Mutating a minibinder against an ester cyclase

The target is an ester cyclase from Hymenobacter ginkgonis.

Target sequence: MTTAETKRFMTHFIDEVINRKNIAATDQLVATDFLEQVPFPGQGPGREGLKDALQALFTGFPDMHWTVQEQIAEGEKVVTRFSWTGTHAGAFMGIPPTQKQVEVWGVVLDVVRNGLFVESRLLMDTVSLLQQVGVMP

Starting minibinder: KLTKEQLKAIEEMQKAHEKAQPLIIEYLKKKGKENGKLSPEAQKMIAYLKEKEKNFDEAFKKNQ

Modelled complex:
């Protein structure tokens, strides 16, 4: 894939899977043995672990929306700088809903190989998230 | 293009996150039992994480 095609793949994944909440699309976009290098607490392996993690996020923040701020691609790698917004309207990491609105900055380094999402290093400002929902000072 | 500096900044953010995360989880587990204060060690690791996040932002601004 060209760098332009790799960027479009990850933008499509963000829009279709995350912004439109279409977790089922991971069956066609994500490798079975997908590897998250920075898993959420309790995230299991592979594509199924990613599905579970996405479901947990959408349960906590049903209106979650990711905005791509910048992308840089080289070879199979794409780095996306993003922010996401949402309302804490469901349980999240054992925290009951607070109804607070959040905006969280992040960066993810993804690997796309043979038209499939195969690896991720997902980093977001979790400290700020916990402060915004009121569980950390 | 992804530079070695940019890739190193991501790696340093990941390592800082891995150091801070268990301290944050421990704090959340204790929140209902105590005053909810972060330990000095947790505060230090969060500050270190914030430093690495700033370094990442700077590394990416250089290539815009």
């Amino acid at each position: 894939m060209t760098t332009a095609e790799t960027k479009r793949f990850m933008t499509h994944f963000i829009d279709e899977v995350i912004n439109r909440k279409n977790i089922a699309a991971t069956d066609q976009l994500v490798a079975t043995d997908f590897l998250e290098q920075v898993p959420f607490p309790g995230q299991g392996p592979g594509r199924e672990g990613l599905k579970d993690a996405l479901q947990a996020l959408f349960t906590g923040f049903p209106d979650m929306h990711w905005t791509v701020q910048e992308q840089i691609a080289e070879g199979e790698k794409v780095v996306t700088r993003f922010s996401w917004t949402g309302t804490h309207a469901g349980a999240f990491m054992g925290i009951p809903p607070t109804q607070k609105q959040v905006e969280v900055w992040g960066v993810v380094l993804d690997v796309v190989r043979n038209g499939l999402f195969v690896e991720s290093r997902l980093l977001m400002d979790t400290v700020s998230l916990l402060q915004q929902v009121g569980v950390m000072p | 293009k992804l530079t070695k500096e940019q890739l190193k900044a991501i790696e340093e953010m990941q390592k800082a996150h891995e150091k801070a995360q268990p301290l944050i989880i421990e704090y959340l587990k204790k929140k209902g039992k105590e005053n909810g204060k972060l330990s000095p060690e947790a505060q230090k690791m969060i500050a270190y994480l914030k430093e690495k996040e700033k370094n990442f932002d700077e590394a990416f601004k250089k290539n815009q």

Every structure and every effect on binding described here was computed, and none was measured.

Step 1 tried I24→F, which was predicted to bind much worse than the starting design, the first baseline. I24, in the binder's first helix, had only grazed the target's V127, L130 and M136. With phenylalanine there, the binder could not be placed on the target with confidence. A light contact does not always mean spare room, and the rigid ring may have been too large for the gap.

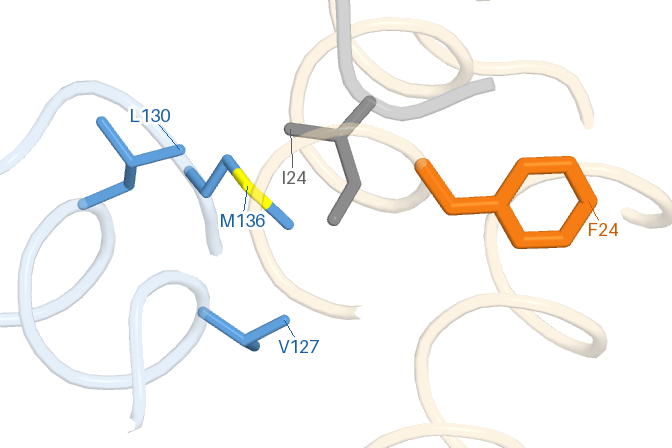
I24→F laid onto the baseline pose near the target's V127, L130 and M136, with the old side chain in gray, the new one in orange and target residues in blue. Only one of the repeated predictions is pictured each time, with dashes for its possible hydrogen bonds; a bond that most other predictions lack is treated as absent in the text.

In step 2, Q6→Y was expected to hurt binding. The binder's Q6, near the start of the first helix, had made only faint contact with the target's I72. Tyrosine could in principle cover more of that hydrophobic side chain, but the variant had no reliable pose, and so small an original contact does not explain the loss.

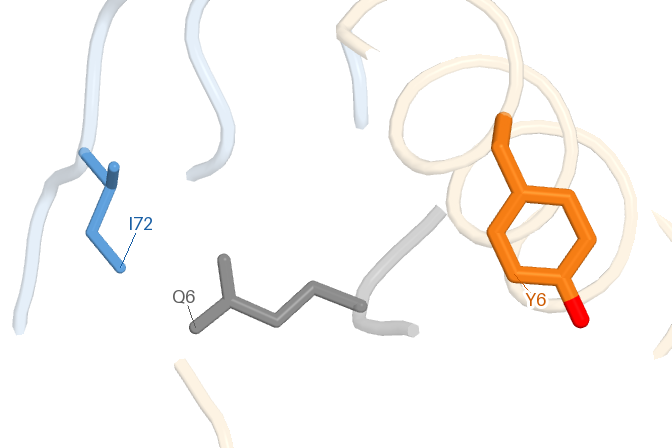
Q6→Y superimposed on the baseline pose, beside the target's I72.

Step 3, K31→M, was predicted to weaken binding sharply. K31, late in the binder's first helix, had rested against V135 in the target's C-terminal tail. Methionine keeps a long, flexible chain and would seem a natural partner for valine, yet the binding mode became uncertain. The lysine's charged tip may have mattered more than its one hydrophobic contact suggested.

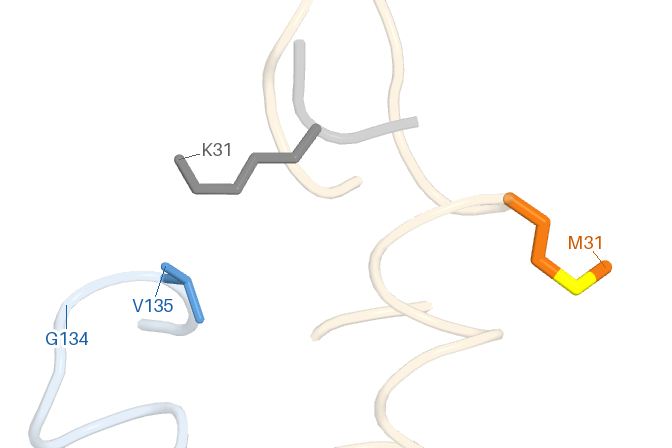
K31→M placed on the baseline pose, with the target's G134 and V135.

Step 4 combined K31→M/E53→K and gave a poorer predicted binder than the baseline. E53, in the binder's second helix, had lain against the target's W105, close to the like charge of the target's D125. Lysine might have turned that repulsion into attraction, but no dependable pose emerged to show it. The pair did less damage than K31→M alone, though it did not make up the loss.

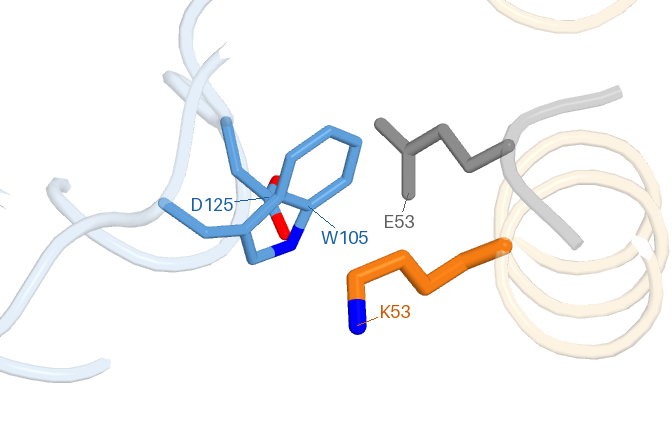
The E53→K mutation, shown with the target's W105 and D125.

The pair in step 5, L2→F/D57→N, was predicted to impair binding severely. L2, in the binder's N-terminal loop, had packed against the target's I72 and V79 and made a backbone hydrogen bond to E74. The binder's D57, in the second helix, had just reached the target's R81. One mutation enlarged a side chain that already fitted, and the other removed a negative charge near an arginine. Either could have been responsible, and the complex was too uncertain to separate them.

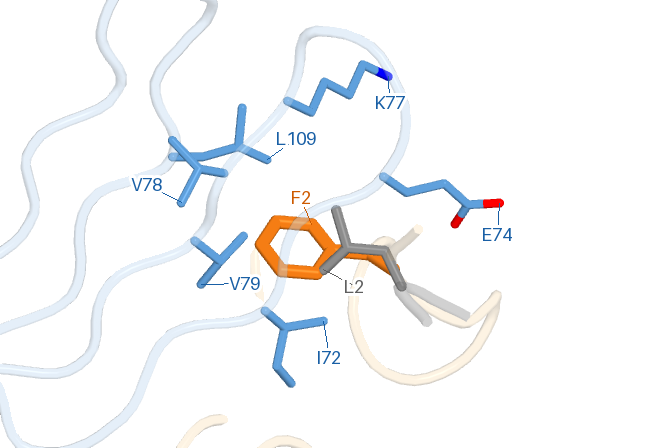
L2→F laid onto the baseline pose, among target residues including I72, E74, K77 and V79.

With L7→D/F60→L in step 6, predicted binding stayed about the same, and the baseline was kept. The binder's L7 had only brushed the target's L109, and aspartate made no lasting contact. F60, late in the second helix, had covered the target's I72, V79 and R81. Leucine kept I72 and R81 and exchanged V79 for E70. Elsewhere, the binder's M13 and F56 lost contact with the target's W105, and F56 also left R81. A smaller hydrophobic side chain could evidently serve at position 60, at least in this combination.

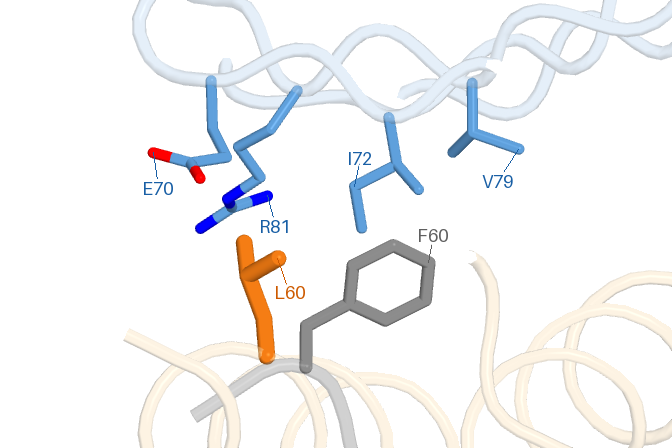
F60→L against the target's E70, I72, V79 and R81.

Step 7 made the single mutation Q21→S, and the result was predicted to bind worse. Q21, midway along the binder's first helix, had lightly touched P41 in a target loop. Serine is also polar but much shorter, so it may have been unable to reach that loop. This remains an inference, since the variant's position on the target was unclear.

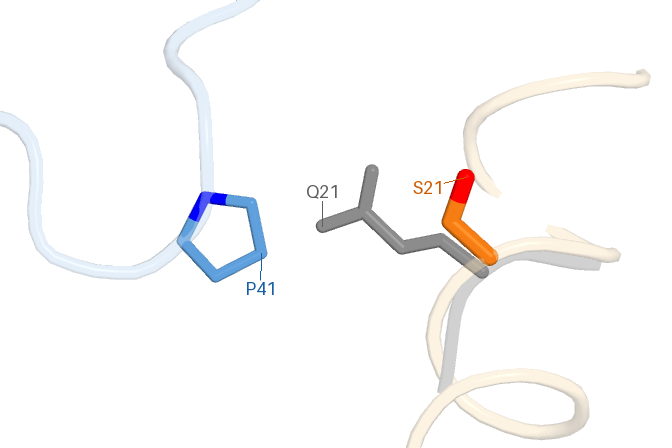
Q21→S next to the target's P41.

F56→Y, in step 8, was expected to hurt. F56 in the binder's second helix had packed against the target's R81, W105 and V107. Tyrosine adds only a hydroxyl, yet the variant did not settle into a convincing pose. The site may be closely matched to phenylalanine, with neither space nor a hydrogen-bond partner for an extra polar group.

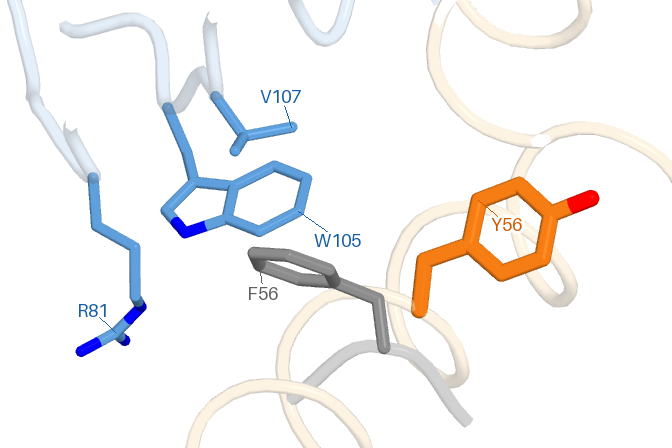
F56→Y overlaid on the baseline pose, with the target's R81, W105 and V107.

Step 9 paired K31→I/K50→R and produced a far poorer predicted binder, with no trustworthy pose. The binder's K31 had contacted the target's V135, while K50, in the second helix, had formed a salt bridge with the target's D125. Arginine preserves that charge but changes its shape and reach. Isoleucine, like methionine before it, removed the charge at position 31. That resemblance makes K31→I a suspect, although neither mutation was tested alone.

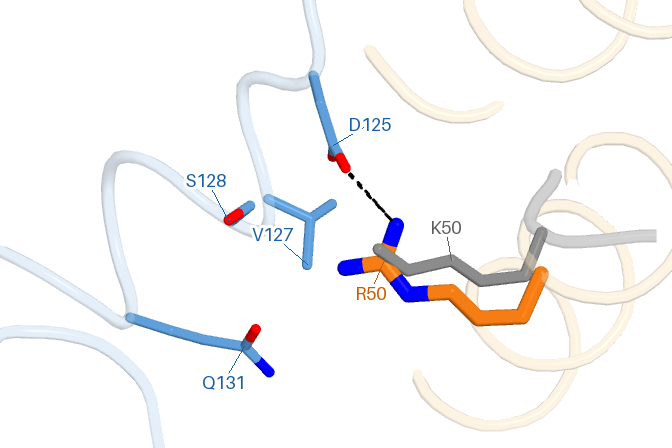
K50→R with the target's D125, V127, S128 and Q131.

In step 10, H17→N/E53→Y was predicted to weaken binding. H17, in the binder's first helix, had lain on the target's L123, and asparagine offers less surface to a leucine than the histidine ring does. Tyrosine at binder position 53 removed the negative charge near the target's D125 and offered a ring to W105. The modelled complex was too doubtful to show whether that ring found a place, or which mutation caused the loss.

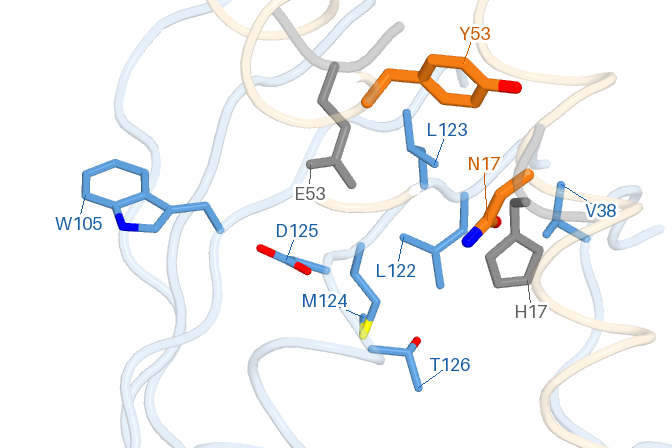
H17→N and E53→Y, with target residues including W105, L123, M124 and D125.

Step 11 introduced L2→V/Q6→W, which left predicted binding essentially unchanged and was not carried forward. Valine at binder position 2 lost the leucine's hold on the target's I72, V79 and E74. Tryptophan at position 6, however, packed against I72 and V79, and the binder's T3 picked up a hydrogen bond to E74. The binder's L7 also settled onto the target's L109, while M13, F56 and F60 each gave up some contact. Neighboring residues seemed to have taken over the work of L2, which would explain the even result.

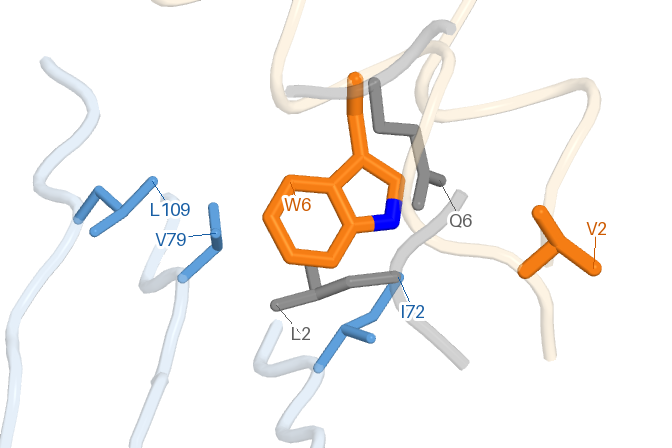
L2→V and Q6→W by the target's I72, V79 and L109, with the old binder laid onto the new pose.

For step 12, L2→D/F56→W was predicted to bind far worse. Aspartate put a negative charge where the binder's L2 had covered the target's hydrophobic I72 and V79, and near the acidic E74. Tryptophan brought a larger ring system to the place F56 had occupied among the target's R81, W105 and V107. Both are plausible liabilities, but with no credible pose the blame could not be divided.

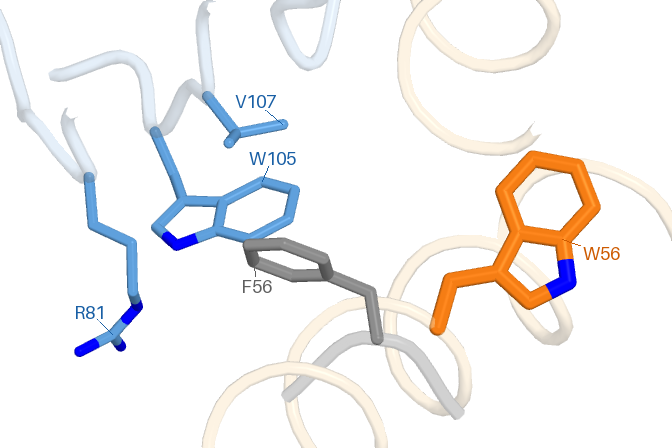
F56→W set onto the baseline pose, near the target's R81, W105 and V107.

Step 13 tested E53→K by itself, and it was predicted to impair binding. Reversing the binder's charge beside the target's D125 looks favorable on paper, but the pose again became unreliable. The glutamate's contact with the target's W105 may have been useful, or it may have supported the binder's own helix by pairing with nearby lysines. The contacts do not settle the question, but relieving an apparent repulsion was not enough.

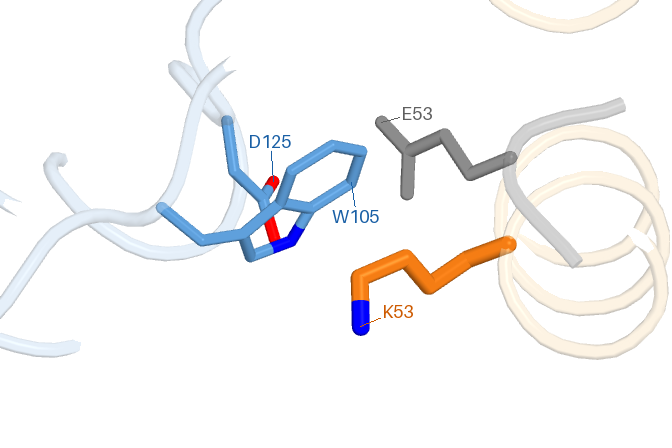
E53→K beside the target's W105 and D125.

In step 14, I10→F was predicted to strengthen binding greatly, and it became the new baseline. I10, in the binder's first helix, had packed only against the target's V79. Phenylalanine reached V107, V108, L109, R121 and L123, a broad patch on the target's strands. The flat ring probably buried a largely hydrophobic surface that isoleucine had been too short to cover.

The rest of the interface adjusted a little. The binder's F60 gained contact with the target's E70, while Q14 lost its hydrogen bond to R121, L28 left V135 and F56 left R81. Because this was a single mutation, the net gain can be credited to it.

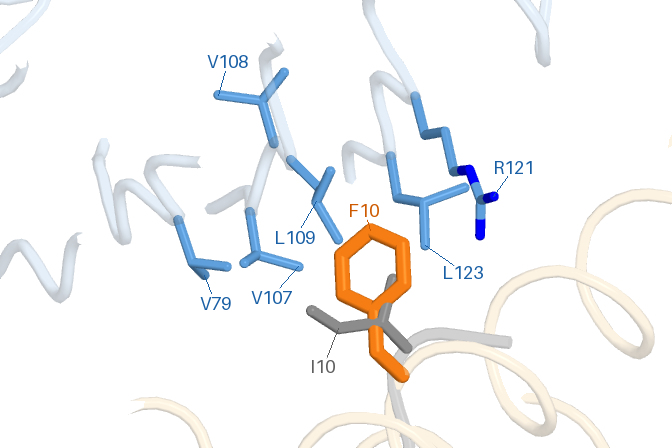
I10→F with the target's V79, V107, V108, L109, R121 and L123.

Step 15 added L7→F/M13→Y to the F10 baseline, made little difference to predicted binding, and was set aside. Both positions lie in the binder's first helix. F7 made firmer contact with the target's L109, and Y13 covered the same V107 and L123 as methionine had. The binder's Q14 regained its hydrogen bond to the target's R121 and H17 formed one to the backbone of M124, while E53 lost touch with W105. The larger rings were accommodated, but they may have found little new surface beside F10.

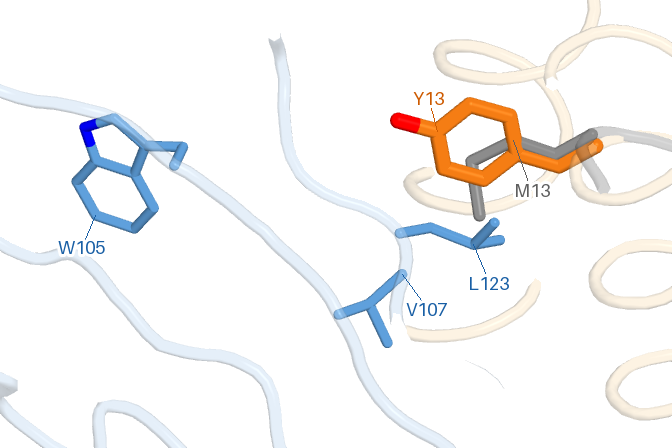
M13→Y near the target's W105, V107 and L123.

The mutations of step 16, K31→R/F60→W, were expected to help, and both joined the baseline. Arginine at binder position 31 kept the contact with the target's V135 and added a hydrogen bond to its backbone. Unlike methionine and isoleucine, it retained a positive, hydrogen-bonding tip. Tryptophan at position 60 kept the phenylalanine's contacts with the target's E70, I72, V79 and R81 and added a hydrogen bond to E70, something its ring NH can do and phenylalanine cannot. The binder's E53 drew away from the target's W105. Each mutation preserved packing while adding a polar interaction, so either or both may have supplied the gain.

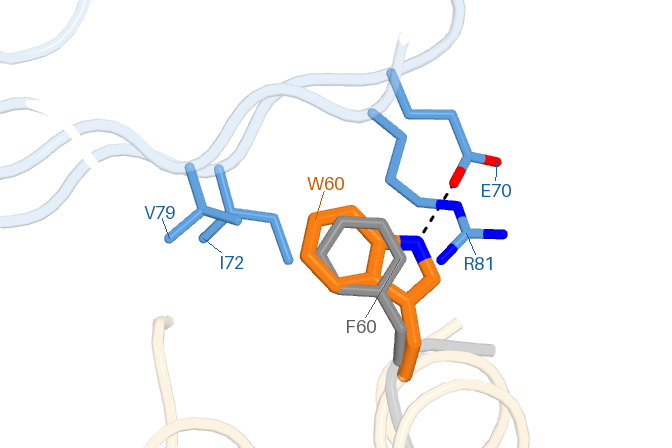
F60→W against the target's E70, I72, V79 and R81.

Step 17, Q6→L/M13→L, was predicted to improve binding, and this pair was also carried forward. The direct contacts explain little. The binder's L6 only skimmed the target's I72, as glutamine had, and L13 kept L123 but lost V107. The gains lay nearby, where the binder's L2 reached the target's K77, F10 added V79 and Q14 packed against R121. R31 lost its hydrogen bond to the V135 backbone. Leucine favors helices, and one or both substitutions may have helped seat the first helix around F10.

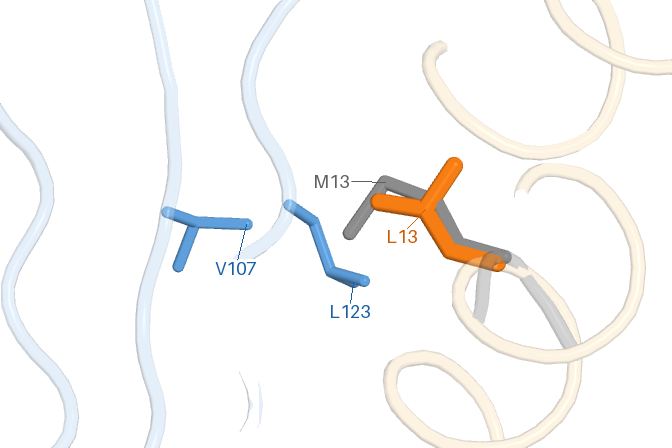
M13→L beside the target's V107 and L123.

In step 18, I24→E/F56→A was expected to hurt badly. In the baseline, the binder's I24 now packed against the target's V127 and M136, and F56 against V107. Glutamate brought a charge to the first of these hydrophobic contacts, and alanine removed the ring from the second. No well-defined pose remained. The two effects could not be separated, but the result fitted the earlier hints that both positions need a hydrophobic side chain of a particular size.

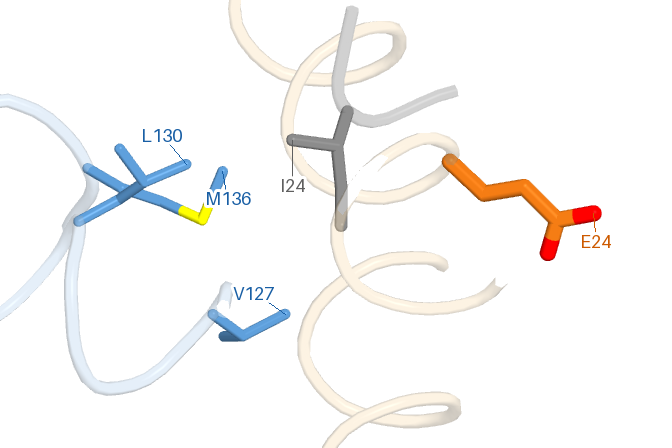
I24→E superimposed on the baseline pose, with the target's V127, L130 and M136.

Step 19 tried Q14→E/Y27→F, which was predicted to bind about as well as the baseline and was not kept. Glutamate at binder position 14 retained the contacts with the target's V38, R121 and L123, and turned the hydrogen bond with R121 into a salt bridge. Phenylalanine at position 27 still lay against the target's V135, M136 and P137, but lost the tyrosine's hydrogen bond to the V135 backbone. The binder's F10 also slipped off the target's V79. A gain and a loss may have cancelled, or neither mutation may have mattered much.

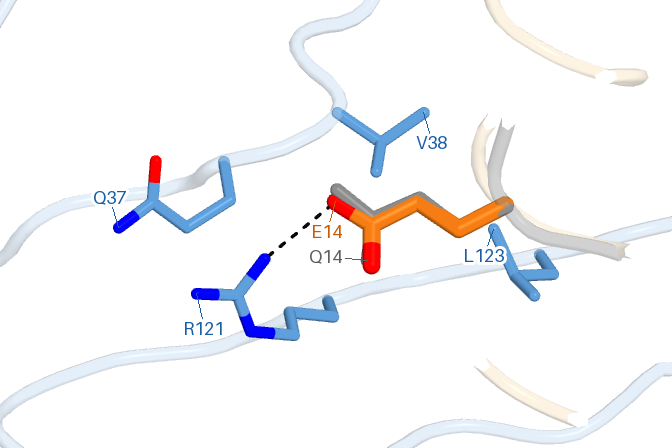
Q14→E with the target's Q37, V38, R121 and L123.

The best design was therefore the one from step 17, carrying Q6→L/I10→F/M13→L/K31→R/F60→W. It had a confidently modelled interface and was predicted to bind far better than the starting design.

Final minibinder: KLTKELLKAFEELQKAHEKAQPLIIEYLKKRGKENGKLSPEAQKMIAYLKEKEKNFDEAWKKNQ

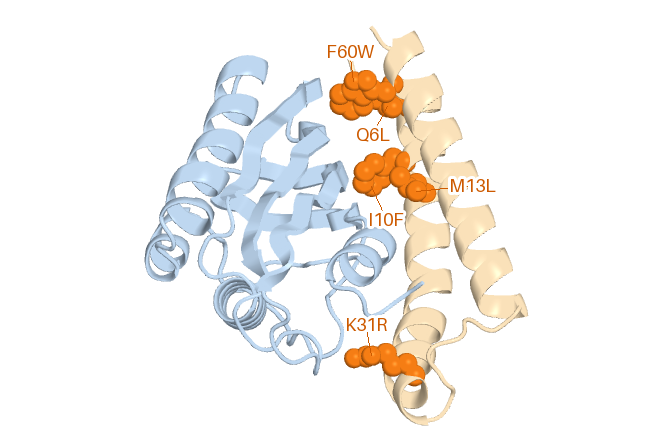
The final complex, with the target in pale blue, the binder in pale orange and the side chains that differ from the start as orange spheres.

Against this target, the predictions favor hydrophobic coverage of the strands, above all by a phenylalanine at binder position 10 spanning the target's V79, V107, L109, R121 and L123. In the best design, the binder's L13, Q14 and H17 surrounded it on L123, while L2 and W60 covered the target's I72 and V79. The leucines at 6 and 13 were favored as a pair, as were R31 and W60. A second patch, the target's V127, L130 and tail from V135 to P137, was held by the binder's I24, Y27, L28, R31, L38 and I46.

Around these patches, the predictions favor polar side chains long enough to find a partner. Glutamine or glutamate at binder position 14 met the target's R121. In the final model, the binder's H17 and Q21 also bonded to the target's backbone at M124 and P39, and D57 formed a salt bridge with R81. Position 31 did best with a long, positively charged side chain.

The predictions argue against replacing the binder's I24 or F56, shortening Q21, putting tyrosine at 6, making position 31 purely hydrophobic or reversing the charge of E53. Extra bulk was favored most clearly where it reached target surface that the old side chain had left uncovered.